The target was an Hpt domain protein from Shimia, and the sequence used may cover just one domain of it. The binding site was a mostly helical surface that mixed hydrophobic side chains with several basic ones.

Target sequence: MTTHDFQSSLIALKRRFLAGLPERAAEIASLTGALSKSGPCPLQLRQLHLASHKLAGISATYGLAQLGEVARHTETCLEACLTQAPTDQYLRKVLQTADLLRQELNRVIYTDSFAQMP

The starting design was a 71-residue minibinder with three helices: SKKLEKLFKKALKILEDLEKDVDEEKAEKTGRKKLKKLKKIAKEIKEYIEENNDYEYEPGYRALKELYLSN

In silico complex, binder last:
């Protein structure tokens, strides 16, 4: 960065993060759907945990505190599934929590006027 | 101002590096630590602008505060 246009740089970084959220939402929906259909798959549970982990670590610093909180809750619920296969009942709870994360992602994507900018 | 440029570059680097830093299994602790550091940098930026009347940096400060620190 060789310019004094720090405002533009900060705007561009947030836009880039927001622009990546549809792909993250699609990944969560896909993993949740697959787990709902086929039951607990260790690889898919690890993938869902990683997706939640990344959002939990990033979102609040990018000004999306609620998204970060929901992601942290989802990550926490998934941690029990990484060392031992969940019961069907617990898997349903985890998938419900992950769907709340998908819903929060969609709220940010579709209601945040900054995220809707072309 | 060299001081303000350094502070803004530090803030930008925190934000630019965050996704990479989080990929490594340190998400919760890393995110909380980086947000705390970003808030401290923003406070320093605001105070320096006010003390030195460095008004040309005010738009950068507003972007940092409004886009990232809206709590």
């Amino acid at each position: 960065m060789t310019t004094h246009d720090f405002q533009s740089s900060l705007i561009a970084l947030k836009r880039r993060f927001l622009a990546g959220l549809p792909e993250r939402a699609a990944e969560i929906a896909s993993l949740t759907g697959a787990l709902s259909k086929s039951g607990p798959c260790p690889l898919q549970l690890r993938q869902l945990h990683l997706a939640s982990h990344k959002l939990a670590g990033i979102s609040a610093t990018y000004g999306l505190a609620q998204l970060g909180e929901v992601a942290r809750h989802t990550e926490t619920c998934l941690e029990a599934c990484l060392t031992q296969a969940p019961t069907d009942q617990y898997l349903r709870k985890v998938l419900q929590t992950a769907d709340l994360l998908r819903q929060e992602l969609n709220r940010v994507i579709y209601t945040d006027s900054f995220a809707q900018m072309p | 101002s060299k001081k303000l440029e350094k502070l803004f570059k530090k803030a930008l680097k925190i934000l630019e590096d965050l996704e990479k830093d989080v990929d490594e299994e340190k998400a919760e602790k890393t995110g909380r630590k980086k947000l705390k550091k970003l808030k401290k940098i923003a406070k320093e930026i605001k105070e320096y602008i006010e003390e030195n009347n460095d008004y040309e940096y005010e738009p950068g400060y507003r972007a940092l505060k409004e886009l990232y620190l809206s709590n």

Helix 1 of the binder ran past target F6, L10, L13, I58 and Y62. Helix 2 lay near target H53, A60, T61 and R72, and helix 3 faced target Q7, L10, I11 and K14. All structures and outcomes here are model predictions, with no experimental testing behind them. Each variant was compared with the parent sequence, meaning the best design up to that point.

The first variant combined E5K in helix 1 with L64A in helix 3. Binder E5 had rested against target F6, and L64 against target L10. The pair was predicted to impair binding severely. The model could not place the binder reliably, so there were no new contacts to interpret. Either the charge reversal or the loss of hydrophobic bulk could have been responsible.

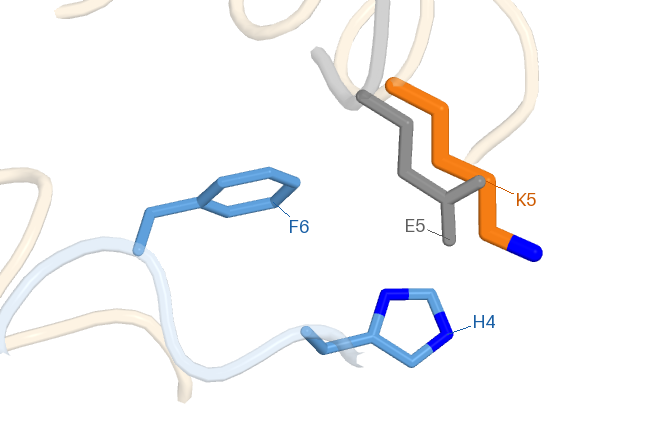
E5K near target H4 and F6, with the variant overlaid on the earlier pose, the old side chain in gray, the new one in orange and target residues in blue. The close-ups each come from a single predicted structure, whose polar contacts are dashed; some don't hold up in repeat predictions, and the text doesn't count them.

A63M lengthened a helix 3 alanine that sat against target Q7 and L10. It came out behind in the prediction. Methionine kept both neighbors and also reached target I11, but binder L15 lost its packing with target Y62. The longer side chain may have shifted the binder enough to cost more than the added contact was worth.

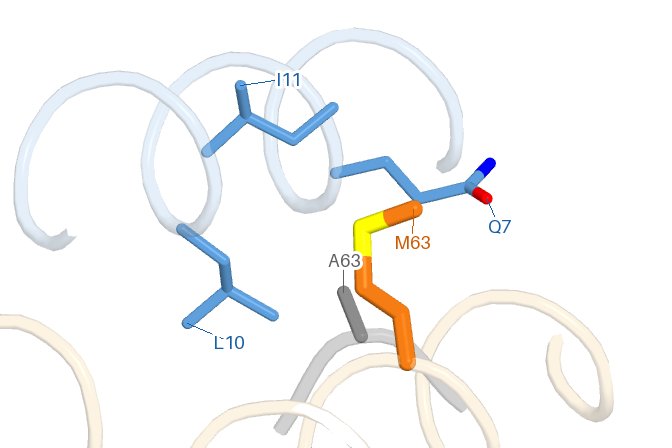
A63M beside target Q7, L10 and I11.

L67M changed a helix 3 leucine that touched target I11, K14 and F114 and made a backbone hydrogen bond with K14. This variant was far inferior by the score. Methionine retained those neighbors and added target L10, but the hydrogen bond disappeared, as did several helix 1 contacts. Leucine's branched shape probably fitted this spot better than a flexible, unbranched chain.

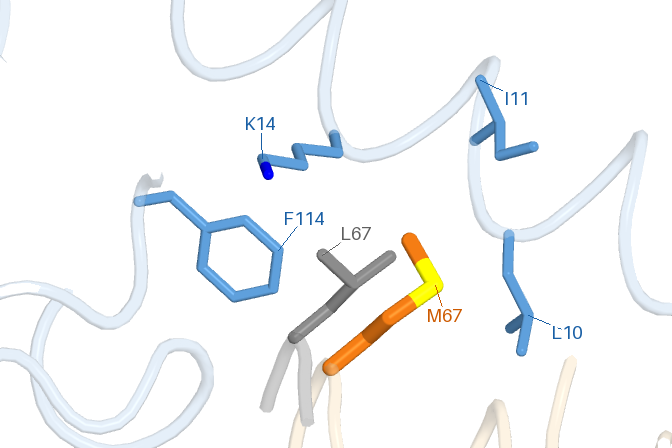
L67M among target L10, I11, K14 and F114.

G31L put a side chain on a helix 2 glycine that made a backbone hydrogen bond with target T61. It was computed to be strongly unfavorable. The leucine touched target G57, the T61 bond was gone, and binder L15 lost its hold on target L13 and Y62. Glycine likely allowed a close approach between the helices that leucine obstructed.

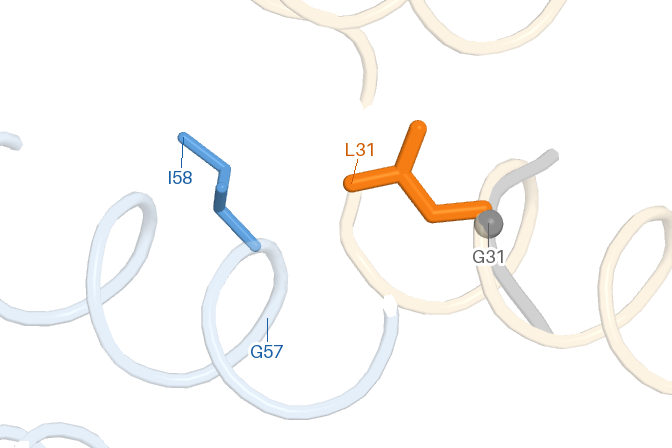
G31L near target G57 and I58, with the old binder overlaid on the new pose.

G60A added a methyl group in helix 3, where the binder's glycine only grazed target Q7 and L10. The mutation was predicted to improve binding and became part of the parent sequence. The new alanine sat against target Q7. It plausibly filled a small gap, and alanine also favors a helix more than glycine does.

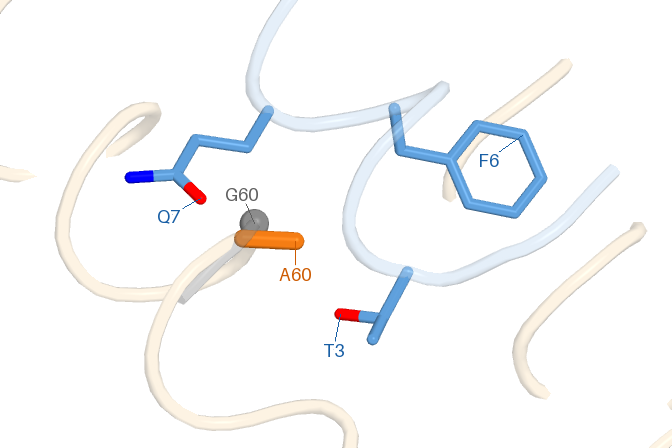
G60A beside target T3, F6 and Q7.

R32K and L35F were then tried together in helix 2. In this parent, binder R32 had no consistent target contact, while L35 lay against target A60. The variant fell far behind in the prediction. Binder K32 sat close to the like-charged target R72, and F35 contacted target T61 instead of A60. Charge repulsion and aromatic bulk were both possible causes, which this pair could not separate.

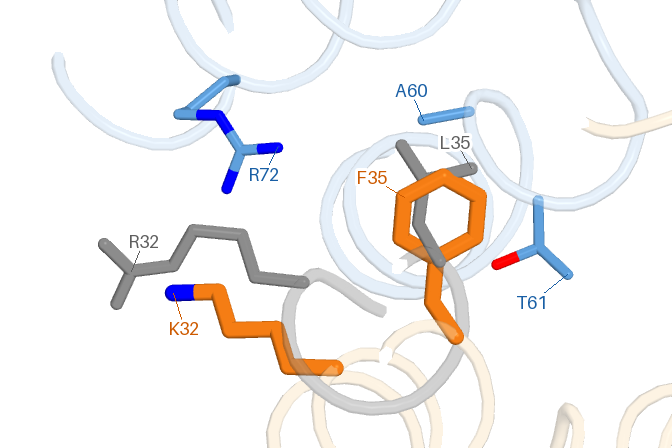
L35F and R32K with target A60, T61 and R72.

Another variant paired L35F with N71Q, changing the leucine next to target A60 and the binder's terminal asparagine, which had no lasting partner. It too was computed to be highly unfavorable. Binder F35 touched target A60 and T61, while Q71 only brushed target A65. Suspicion fell on the phenylalanine as the mutation common to both pairs.

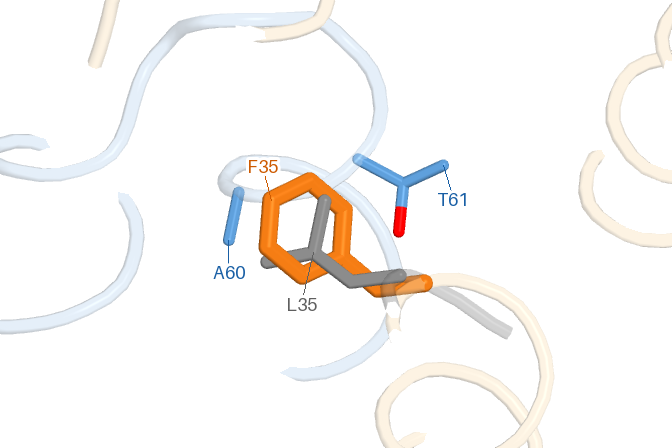
L35F beside target A60 and T61.

A63M was tried again on the parent containing G60A, where binder A63 touched target Q7 and L10 only lightly. It was inferior by the score. Methionine again contacted target Q7, L10 and I11, and binder L15 again lost its packing with target Y62. Binder E56 also lost a backbone hydrogen bond with target T3. The repeat suggested that there was little room to grow at this position.

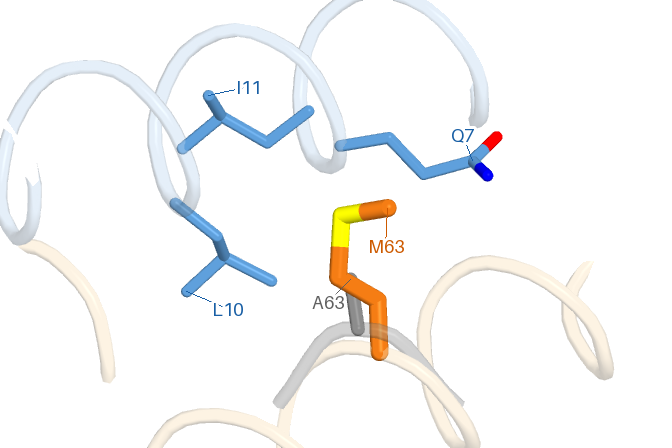
A63M with target Q7, L10 and I11.

L35F was next made alone, replacing the leucine against target A60. It was predicted to impair binding greatly, enough to account for the two earlier pairs without their other mutations. The ring made only glancing contact with target A60 and T61, and binder E19 switched its salt bridge from target R24 to R16. Because the ring's contacts differed across the three variants while the penalty persisted, a generally poor fit for the rigid aromatic group seemed likelier than any one lost contact.

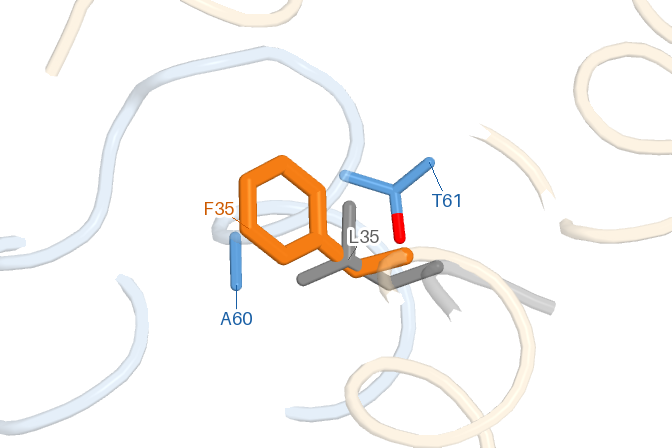
L35F next to target A60 and T61.

P59I and L67D came together in helix 3. Binder P59 had skimmed target Q7, while L67 in this parent touched target I11, K14 and M117 and kept its backbone bond with K14. The variant was far inferior by the score, and no dependable binding pose emerged. Placing a carboxylate against largely nonpolar neighbors was a plausible cause, although P59I could have contributed.

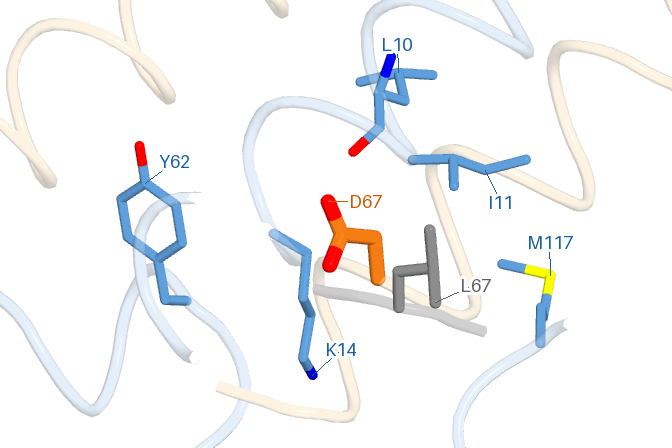
L67D near target L10, I11, K14, Y62 and M117, with the variant overlaid on the earlier pose.

A27Q replaced a helix 2 alanine that leaned on target H53. Predicted binding was essentially unchanged, and the parent sequence was kept. Glutamine found no regular partner, and contacts elsewhere were reshuffled, including loss of the backbone bond between binder L15 and target Y62. The alanine's contact with H53 was apparently dispensable.

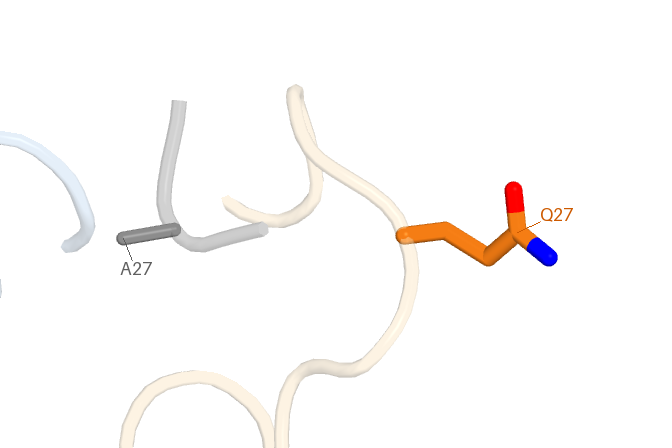
A27Q, with the old binder overlaid on the new pose and no target residue close enough to draw.

L15P altered a helix 1 leucine that contacted target L13 and Y62 and made a backbone hydrogen bond with Y62. It was computed to be unfavorable. Proline preserved all of these interactions, though binder Y68 lost its packing with target K14. The local contacts did not explain the result, but proline could have strained the helix or filled the space less well.

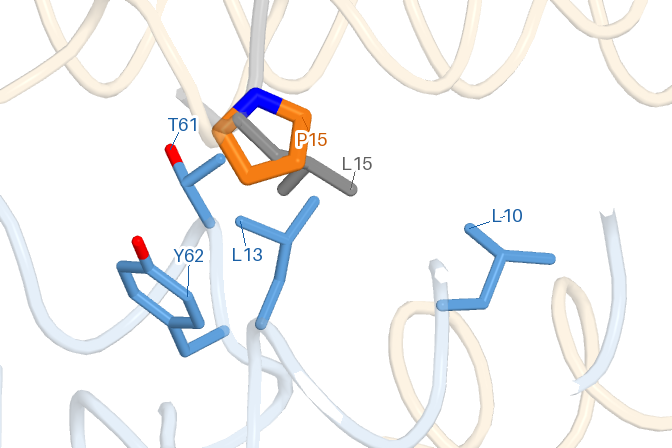
L15P among target L10, L13, T61 and Y62.

F8P and Y68F changed two aromatic residues at once. Binder F8 in helix 1 had touched target F6. Y68 in helix 3 had lain against target L10, K14 and Y62 and hydrogen-bonded to the backbone of L10 and K14. The combination came out far behind in the prediction. Binder P8 still touched target F6, but F68 merely grazed target T61 and G63, and several helix 1 contacts were lost. Removing the tyrosine hydroxyl may have released an anchor, though a proline within helix 1 could also have been costly.

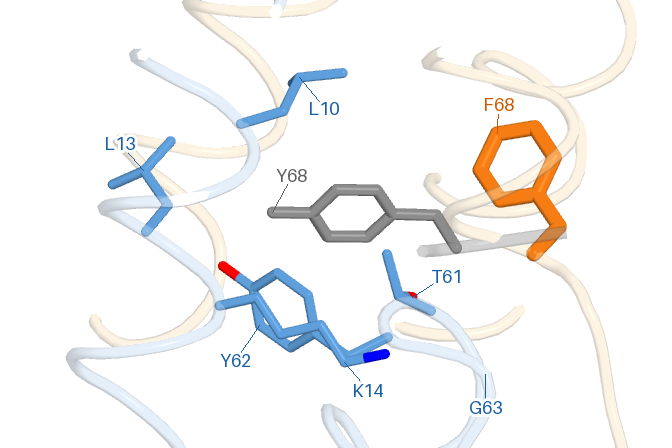
Y68F with target L10, L13, K14, T61, Y62 and G63.

V22S was combined with A60V. Binder V22, in the loop after helix 1, had contacted target K54, G57 and I58 and made a backbone hydrogen bond with target H53, while binder A60 sat against target Q7. The variant was predicted to impair binding. Serine made no persistent contact, and binder V60 touched target T3 and F6 instead of Q7. Lost hydrophobic contact in the loop, crowding by the new valine, or both could have caused this.

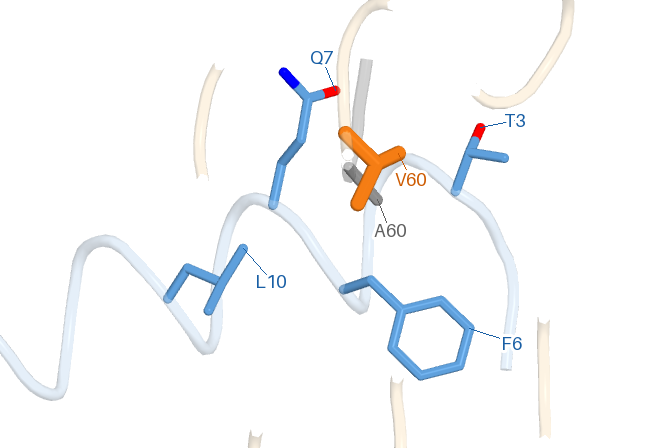
A60V beside target T3, F6, Q7 and L10.

F8L and L67Q replaced the phenylalanine on target F6 and the leucine among target I11, K14 and M117. Together they were computed to be very unfavorable. Binder L8 maintained contact with target F6, but Q67 made only faint contacts with target L10, I11, K14 and Y62 and lacked the backbone bond. A polar amide seemed poorly suited to this patch, although F8L was never tested separately.

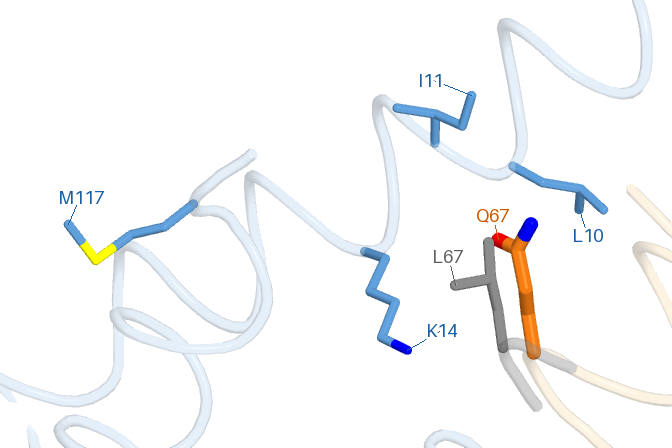
L67Q among target L10, I11, K14 and M117.

L67P changed that same leucine alone, at its site among target I11, K14 and M117. It was greatly inferior by the score. Proline kept contact only with target K14, without the hydrogen bond, and binder L15 and L18 lost contacts with target Y62 and I58, respectively. The short ring probably could not cover the patch and may also have distorted helix 3.

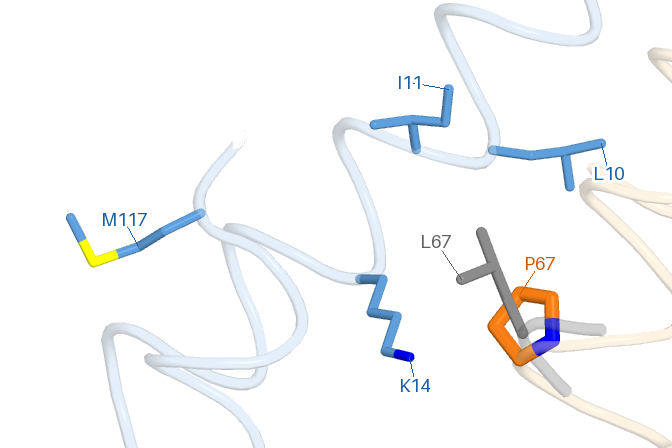
L67P with target L10, I11, K14 and M117.

L15I swapped the leucine against target L13 and Y62 for its isomer. It came out behind in the prediction. Isoleucine touched both residues but lacked the backbone bond with Y62. That loss was unlikely to be the whole explanation, since L15P had kept the bond and A27Q had lost it with no clear penalty. Both position 15 mutations cost binder Y68 its packing with target K14, suggesting that leucine's shape helped organize the surrounding interface.

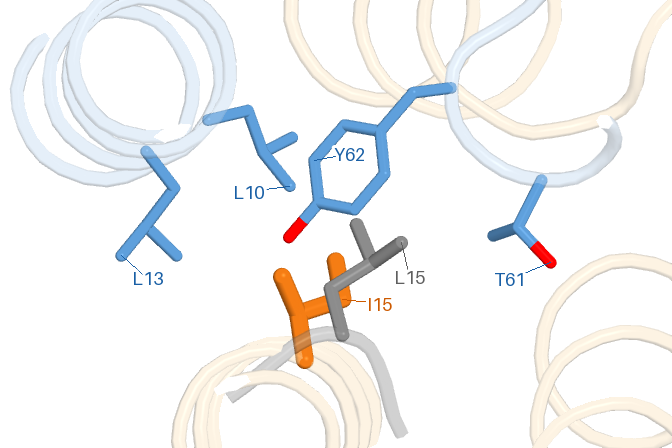
L15I beside target L10, L13, T61 and Y62.

E5D and E28A changed two binder glutamates. E5 in helix 1 had touched target F6, and E28 in helix 2 had contacted target R72 and formed a salt bridge with it. The pair was computed to be favorable, and both mutations entered the parent sequence. Binder D5 stayed on target F6, A28 took over the target H53 contact from A27, and L35 gained target T61. Helix 2 may have settled more comfortably without the bridge, but neither mutation could be credited individually. Binder E19 also moved from target R24 to R16, so that switch was unlikely to explain the earlier L35F penalty.

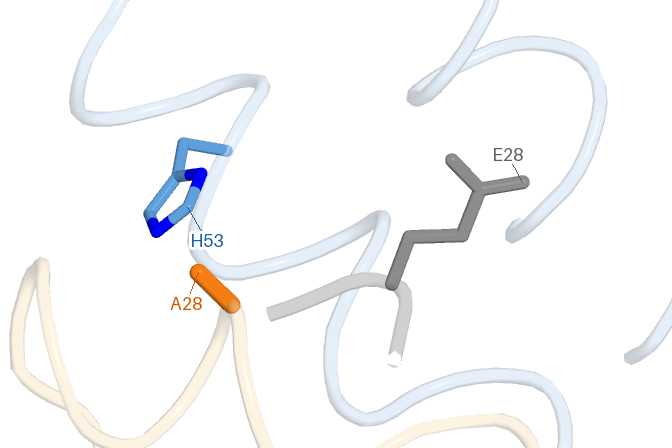
E28A near target H53, with the old binder overlaid on the new pose.

R32K and L67M were combined on this new parent. Binder R32 had no regular target partner, while L67 touched target I11 and F114 and made its backbone bond with target K14. The variant was predicted to impair binding substantially. Binder K32 again approached the like-charged target R72, and M67 contacted target I11 and K14 but not F114. The backbone bond survived this time, so side-chain shape remained the more consistent explanation for the two L67M results, with repulsion from K32 possibly adding to the cost here.

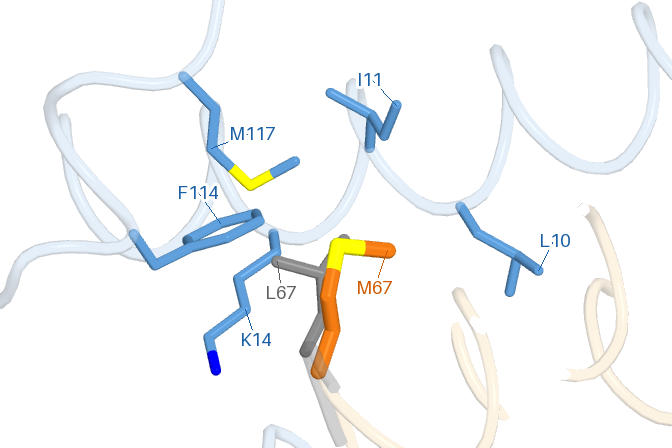
L67M among target L10, I11, K14, F114 and M117.

The best design overall carried G60A, E5D and E28A. It was superior to the starting design by the score, and its interface was predicted with confidence.

Final sequence: SKKLDKLFKKALKILEDLEKDVDEEKAAKTGRKKLKKLKKIAKEIKEYIEENNDYEYEPAYRALKELYLSN

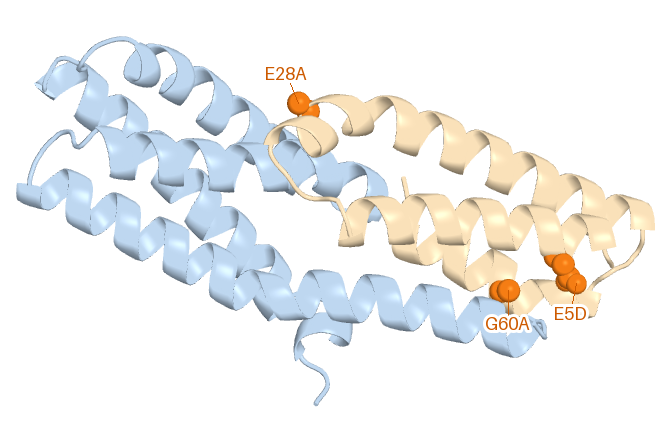
The whole final complex, with the target in pale blue, the binder in pale orange and side chains that differ from the start as orange spheres.

For this target, the predictions favored leucines at three binder positions: L67 against target I11, K14 and F114, L15 against target L13 and Y62, and L35 against target A60 and T61. Binder Y68, with its hydrogen bonds to the target backbone, also looked worth keeping, as did L64 on target L10, V22 on target I58 and F8 on target F6, although these were only changed in pairs. Close approaches favored small binder residues, namely glycine at 31 and alanine at 60 and 63. Aspartate at 5 and alanine at 28 were favored together, and the salt bridge to target R72 was not required. The predictions argued against prolines in the contacting helices, polar residues at 67, phenylalanine at 35 and bulky side chains at 31 or 63. Even conservative replacements of the key leucines were disfavored, so matching the shape of this surface appeared to matter more than adding hydrophobic bulk.